Q: A lone arginine sits among acidic side chains at this site, close to strands carrying isoleucines and tyrosine and to proline-rich loops. It belongs to a DUF7480 domain-containing protein from Kosakonia, and the sequence may cover just one domain.

Target: MKKMVLVGLSVLSLAACHQNPQPPQLRAKAVANADNVCVLVQPEGDEKVAIVKIAEVGDPQNALEKYDINDTAASSDTCMPTYGYKFEKGHSYNFTVYLDSDEKREKAIIPSSRIFSVGFAVRDNNGNTEIFSDN

Starting 81-residue minibinder: HLPPWQQRELRRQIQRQLRQRQQRLRRRAEQLRQQVRQLWKQRPKLSPEEQRKVKRQGFKLEEQIIQIQQQLKQIEQLLQW

Backbone model:
Amino acid sequence: MKKMVLVGLSVLSLAACHQNPQPPQLRAKAVANADNVCVLVQPEGDEKVAIVKIAEVGDPQNALEKYDINDTAASSDTCMPTYGYKFEKGHSYNFTVYLDSDEKREKAIIPSSRIFSVGFAVRDNNGNTEIFSDN
Amino acid sequence: HLPPWQQRELRRQIQRQLRQRQQRLRRRAEQLRQQVRQLWKQRPKLSPEEQRKVKRQGFKLEEQIIQIQQQLKQIEQLLQW
């Protein structure tokens, strides 16, 4: 009876942390911009947009992943590019943005990237687009 | 239920397990950082297409490092228990 009751069930919940949970992510913000969705992040230093991932909740085939992004500056007041992805009223989405710093990479600061995400629902409010964010 | 000396021994055993996990995670993160460092060292010598592929590979490895950093933070909070 000695070692089996080491509160191993509680420590086994820590072992579940060995599974591959989603990476820790910073908070992006999703807002309506006219009839479009605008996702905002908070860049630091020389960060540029490196990856954009968009997926519909409950429909994983309705997804976009854009990896080969070049020369897309990031600012806190500019909407993230959506590359033609269509957001539909009554649907929910996850939006993920990787920002990357050339300066950090050149200085061998690892990680050189940061990851922002937001989940949101798009709703129709009397003909206007309304965004409900879980952030 | 448990006498105080058994409670202390149980707590010590849990803390030892958490510290061992912490050490394994730190070693894994350092292995990943070394891989990323080599990718970043090699990238400028490659063609533009190869540079993009190496950059994507580096971001996938950095994603794992970020996940490990979060797990280490969670263990640190538990060790303050």

How do they fit together?

A: All structures and binding effects here come from evaluating computer models, with nothing measured. The binder's first helix rests on target I110 and that arginine, R105. Its second helix lays F59 against target A50, I51, D100 and S113, hydrogen-bonds to target S112 and S113 through E62, and sets I66 by target P111 and I115.

Q: The first round is I14->T, in helix one. What happens?

A: Predicted binding stays about level. Neither residue touches the target steadily, which probably makes the added hydroxyl unimportant. The starting design remains the baseline.

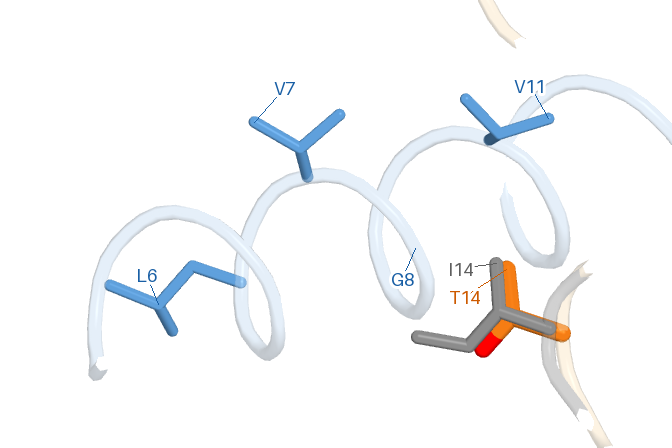
I14->T near target L6, V7, G8 and V11, with old side chains gray, new ones orange and target residues blue. Only one of the repeated predictions is pictured each time, with dashes for its possible hydrogen bonds; the description keeps to bonds found in a majority of the models.

Q: And G58->Q, in helix two?

A: Computed binding hardly moves. Glutamine hydrogen-bonds to target S112, where glycine had no stable contact, but such a bond may simply replace one to water. Glycine stays.

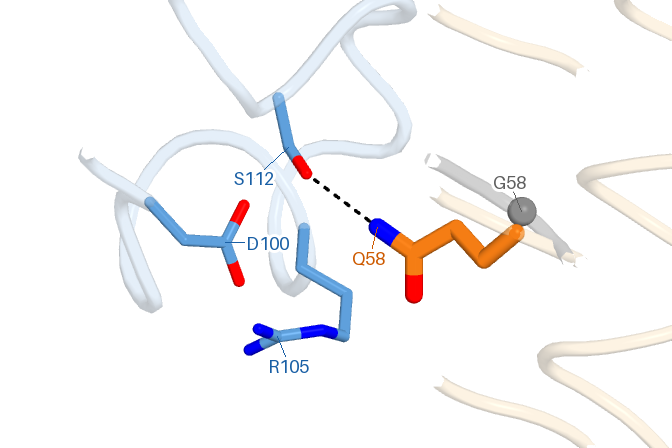
G58->Q with target D100, R105 and S112.

Q: What about R52->H + E62->Y + Q71->Y?

A: Predicted binding is much weaker, so the set is dropped. Binder H52 still meets target D68, while Y71 has no steady partner. Y62 keeps hydrogen bonds to target S112 but loses glutamate's bonds to S113, and the binder shifts. Replacing a carboxylate suited to backbone NH groups is a plausible cause, though these substitutions cannot be separated.

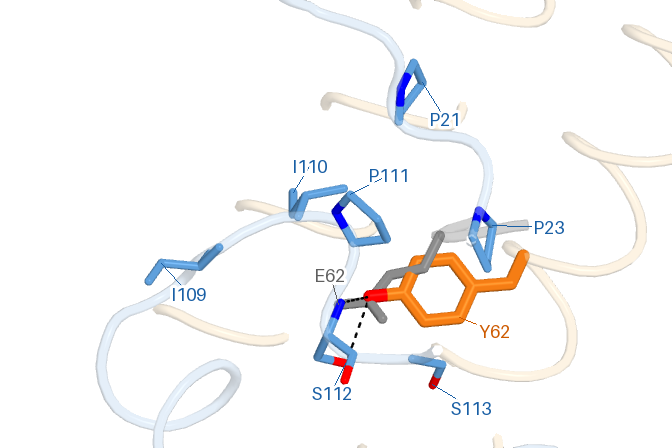
E62->Y with target P23, P111, S112 and S113.

Q: How does L10->V + I14->M + Q71->Y fare?

A: Computed binding is essentially unchanged, and the baseline stands. Binder V10 and M14 make no lasting contact. Y71 leans on target N20, whereas glutamine grazed P21, apparently too peripheral a gain to matter.

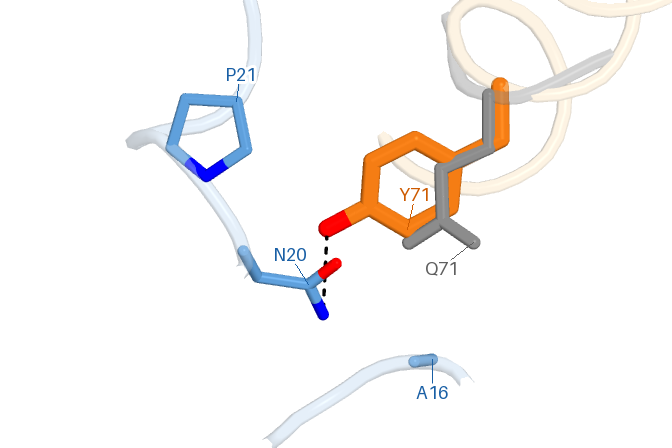
Q71->Y with target A16, N20 and P21, the old binder overlaid on the new pose.

Q: What does F59->M do, in helix two?

A: Computed binding goes up, and this becomes the baseline. Methionine keeps target A50, I51 and D100 and trades S113 for Y98. As the binder resettles, its K55 forms a salt bridge with target D100 and its E63 lies against target Y98. A flexible chain may fit these strands more comfortably than a rigid ring.

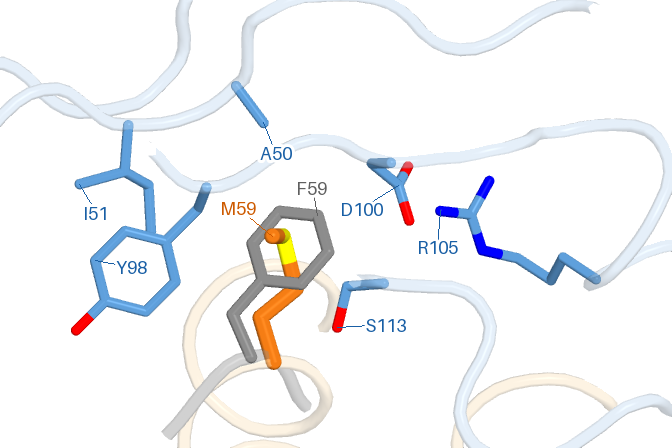
F59->M with target A50, I51, Y98, D100 and S113.

Q: And R33->K, in helix one?

A: There is no real change in predicted binding. Both residues rest on target I110, presumably through their hydrocarbon stems, so the kind of charged tip seems secondary. Arginine stays.

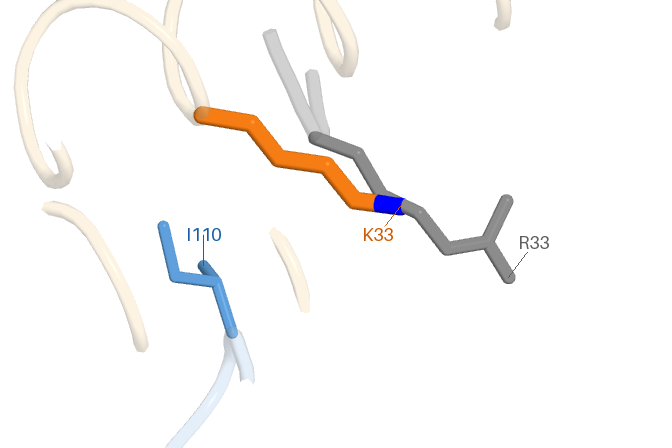
R33->K beside target I110.

Q: What comes of Q70->Y, further along helix two?

A: Computed binding holds steady. Glutamine only brushes target P23 to Q25, while tyrosine settles against P24. Aromatic rings often suit proline, but binder R56 loses its packing against target D68, perhaps offsetting that. It is not kept.

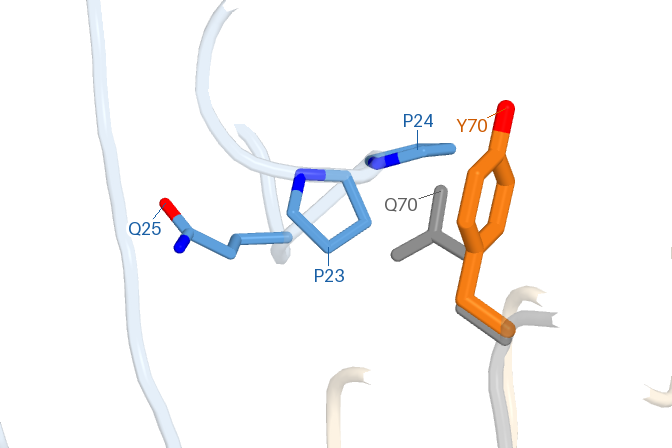
Q70->Y with target P23, P24 and Q25.

Q: What about L10->F + A29->L + G58->M?

A: Predicted binding is much the same, and none is adopted. Binder F10 reaches target V5 and G8, while L29 stays clear. M58 lies against target R105, and binder E62 gains a salt bridge to that arginine while losing a hydrogen bond to target S112. These exchanges may balance out.

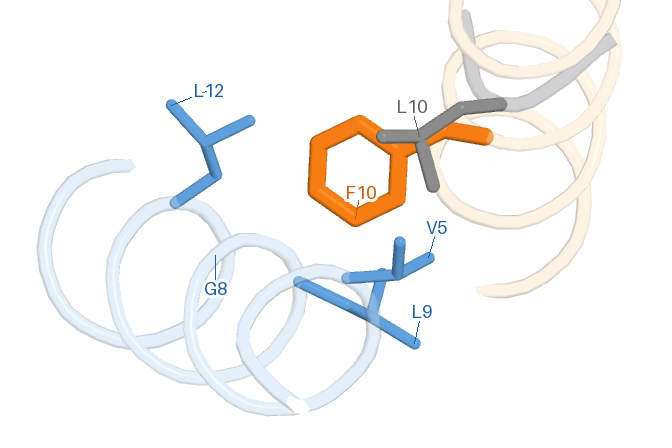
L10->F with target V5, G8, L9 and L12.

Q: How does I66->M turn out, in helix two?

A: Predicted binding is weaker, so isoleucine stays. Methionine retains target P111 and I115 and adds P24 and S113, yet the binder moves and its E63 comes off target I115. Compact, branched isoleucine probably seats better here, even though methionine touches more.

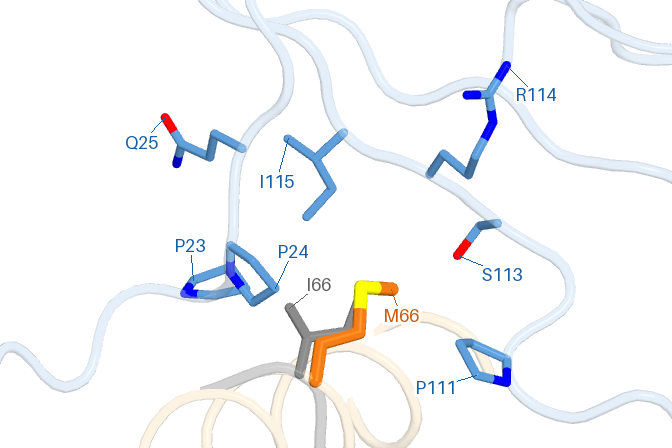
I66->M with target P24, P111, S113 and I115.

Q: And K55->R + R56->M + Q70->W?

A: Computed binding neither rises nor falls appreciably. Binder R55 keeps lysine's salt bridge to target D100 and adds one to D68. M56 gives up arginine's bridge to target D68 but reaches I51, and W70 rests on target Q22. Gains and losses seem to cancel, and the baseline holds.

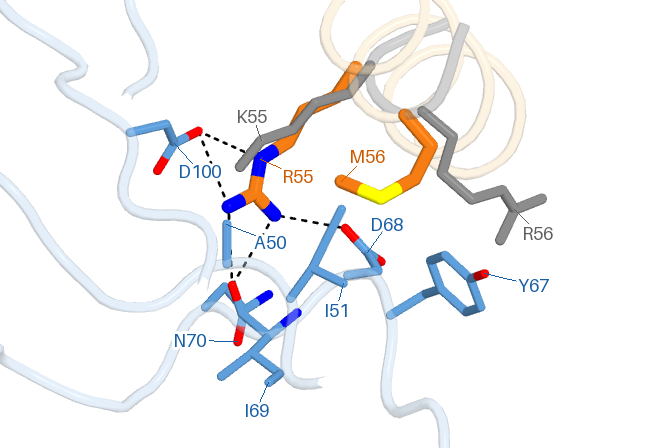
K55->R + R56->M with target I51, Y67, D68 and D100.

Q: What happens with M59->S?

A: Computed binding goes down, and methionine stays. Serine merely skims target I51 and Y67, abandoning the packing on A50, Y98 and D100. Binder K55 also loses its bridge to target D100. A small polar residue likely leaves this patch underfilled.

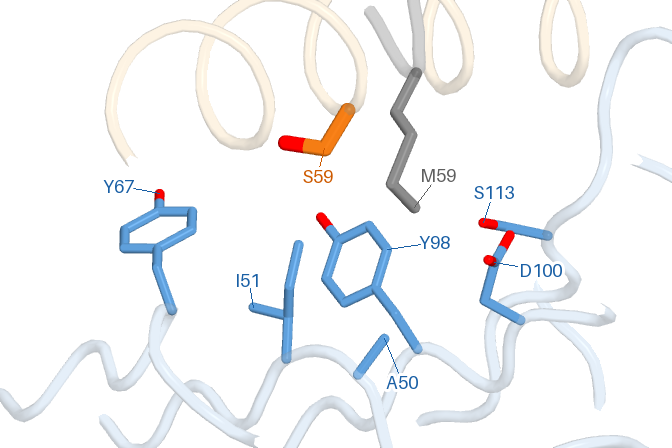
M59->S with target A50, I51, Y67, Y98 and D100.

Q: And W40->S, in helix one?

A: Predicted binding weakens, so tryptophan is retained. Its broad ring lies against target R105, whereas serine makes no steady contact. Aromatic faces pair well with arginine, and with no other contact changes evident, losing that pairing is the likely cost.

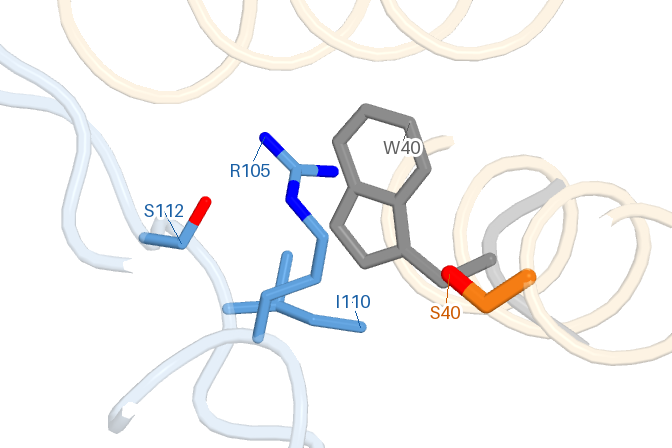
W40->S with target R105, I110 and S112.

Q: What about L78->V, near the end of helix two?

A: It makes little difference to computed binding. Neither side chain engages the target consistently, so shortening it presumably removes nothing useful. Leucine stays.

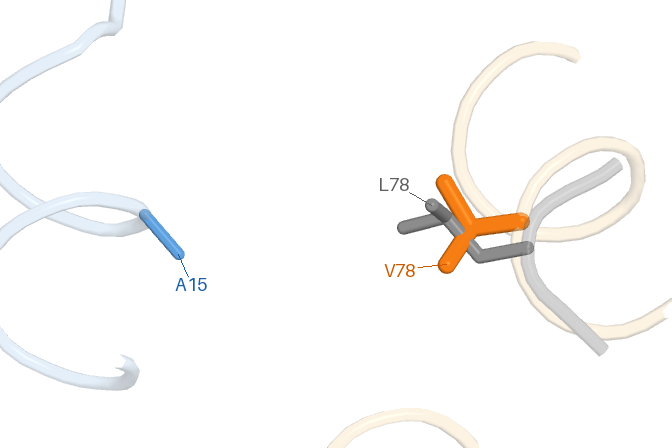
L78->V near target A15.

Q: What does I66->S do?

A: Computed binding goes down sharply, and the substitution is discarded. Isoleucine's packing on target P111 and I115 gives way to glancing contact with P23, P24 and I115, and the binder shifts. Alongside the methionine result, this suggests that both nonpolar bulk and shape matter.

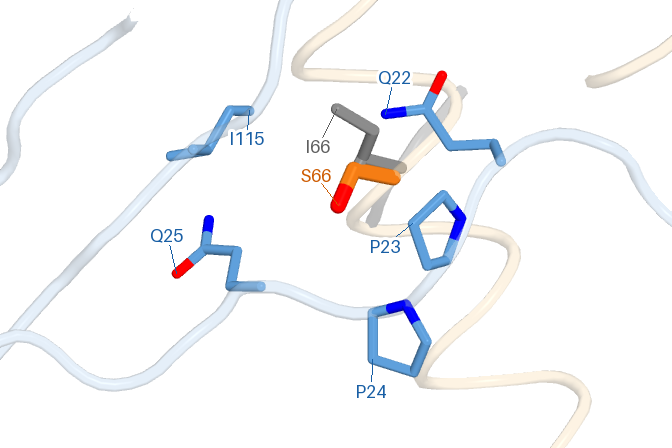
I66->S with target P23, P24 and I115, the old binder overlaid on the new pose.

Q: How about R33->I + M59->V + Q69->L?

A: Predicted binding is weaker, leaving the baseline in place. Binder I33 still rests on target I110, while L69 loses glutamine's faint touch on target P111. V59 keeps target I51 and Y98 but no longer reaches A50 or D100. Valine may be too short, although this round does not isolate it.

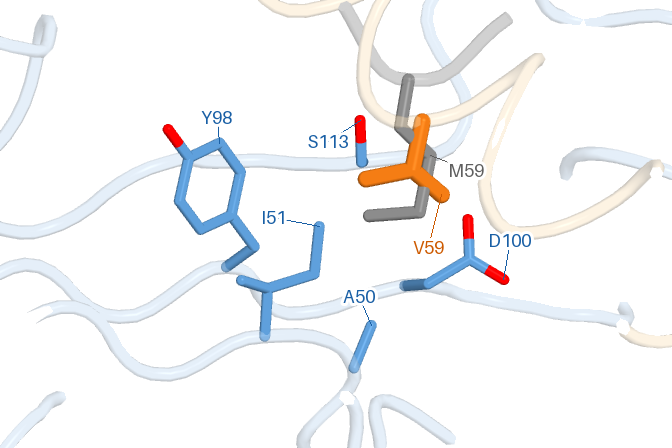
M59->V with target A50, I51, Y98 and D100.

Q: And M59->Y + I66->R + Q74->E?

A: Computed binding drops steeply, and the set is rejected. Binder Y59 keeps methionine's partners and hydrogen-bonds to target D100, but binder K55 loses its bridge there. R66 hydrogen-bonds to target S113 and leaves P111, while E74 remains marginal. A rigid ring at 59 and a charge beside nonpolar target I115 could both contribute.

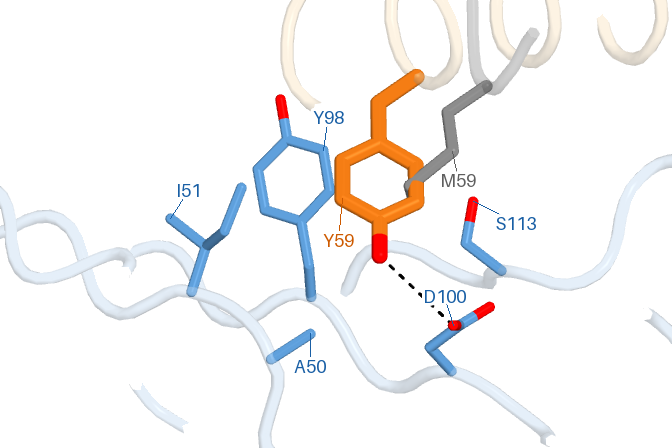
M59->Y with target A50, I51, Y98, D100 and S113.

Q: What comes of K55->R + G58->M + M59->L?

A: Predicted binding is stronger, making this the baseline. Binder R55 bridges to target D102 as well as D100, which suits arginine's wide, charged head. M58 adds packing on target R105, and L59 keeps target I51 and D100 while releasing A50 and Y98. Binder E62 gains a bridge to target R105, and binder W40 hydrogen-bonds to that residue's backbone. R55 and M58 each appeared earlier in neutral sets, so leucine or the combination may be responsible, but none is isolated.

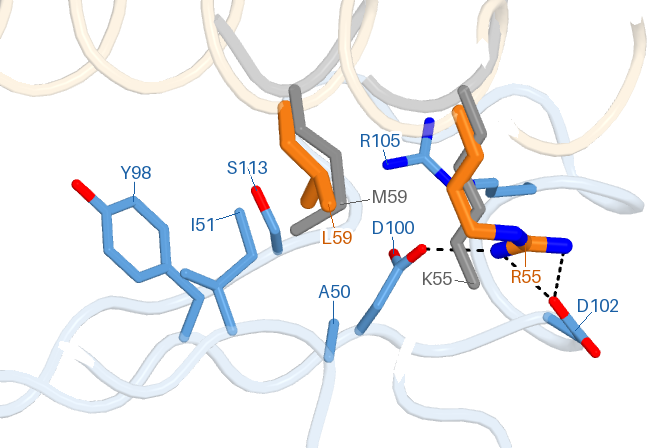
M59->L + K55->R with target I51, D100, D102 and R105.

Q: And E63->M, in helix two?

A: Computed binding goes down, so glutamate stays. Methionine preserves the packing on target Y98 and I115 but lacks the hydrogen bond to Y98, and binder R55 loses its bridge to target D102 as the pose changes. The tyrosine hydroxyl appears to need a polar partner.

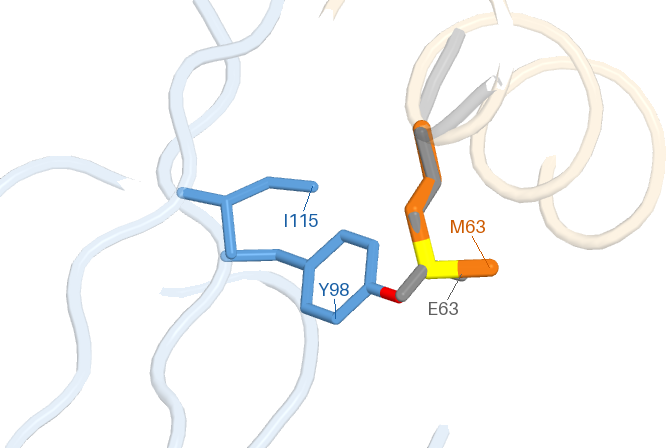
E63->M with target Y98 and I115, the old binder overlaid on the new pose.

Q: Which design comes out best overall?

A: The one carrying K55->R + G58->M + F59->L relative to the start. Its predicted binding is far stronger, and its interface is modelled with confidence.

Final design: HLPPWQQRELRRQIQRQLRQRQQRLRRRAEQLRQQVRQLWKQRPKLSPEEQRKVRRQMLKLEEQIIQIQQQLKQIEQLLQW

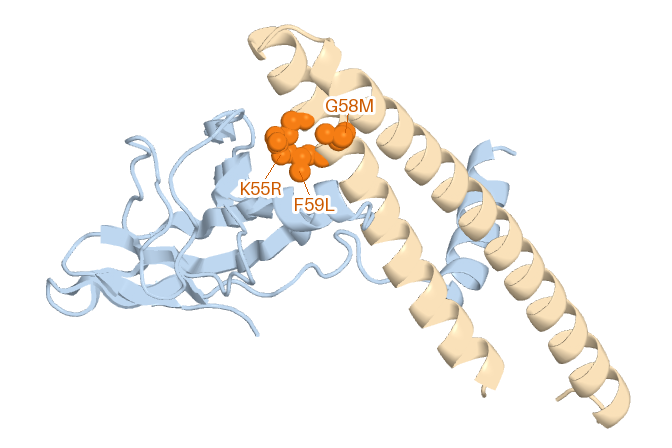
The final complex, with the target pale blue, the binder pale orange and side chains that differ from the start as orange spheres.

Q: So what does this target want from a binder?

A: The predictions favor a medium-sized, nonaromatic, hydrophobic side chain at binder position 59, methionine or leucine, against target I51 and D100, and isoleucine at 66 against target P111 and I115. They favor tryptophan at 40 against target R105 and glutamate at 63 for target Y98. With less certainty, since the evidence comes from combined substitutions, they favor glutamate at 62 for the target's S112 and S113 backbone, arginine at 55 for target D100 and D102, and methionine at 58 beside target R105.

They argue against serine at 40, 59 or 66, methionine at 63 or 66, and probably aromatic rings at 59 or 62, valine at 59 and a charge at 66. The substitutions tried at binder positions 10, 14, 29, 70 and 78 offer little, and extra contacts alone do not ensure stronger predicted binding.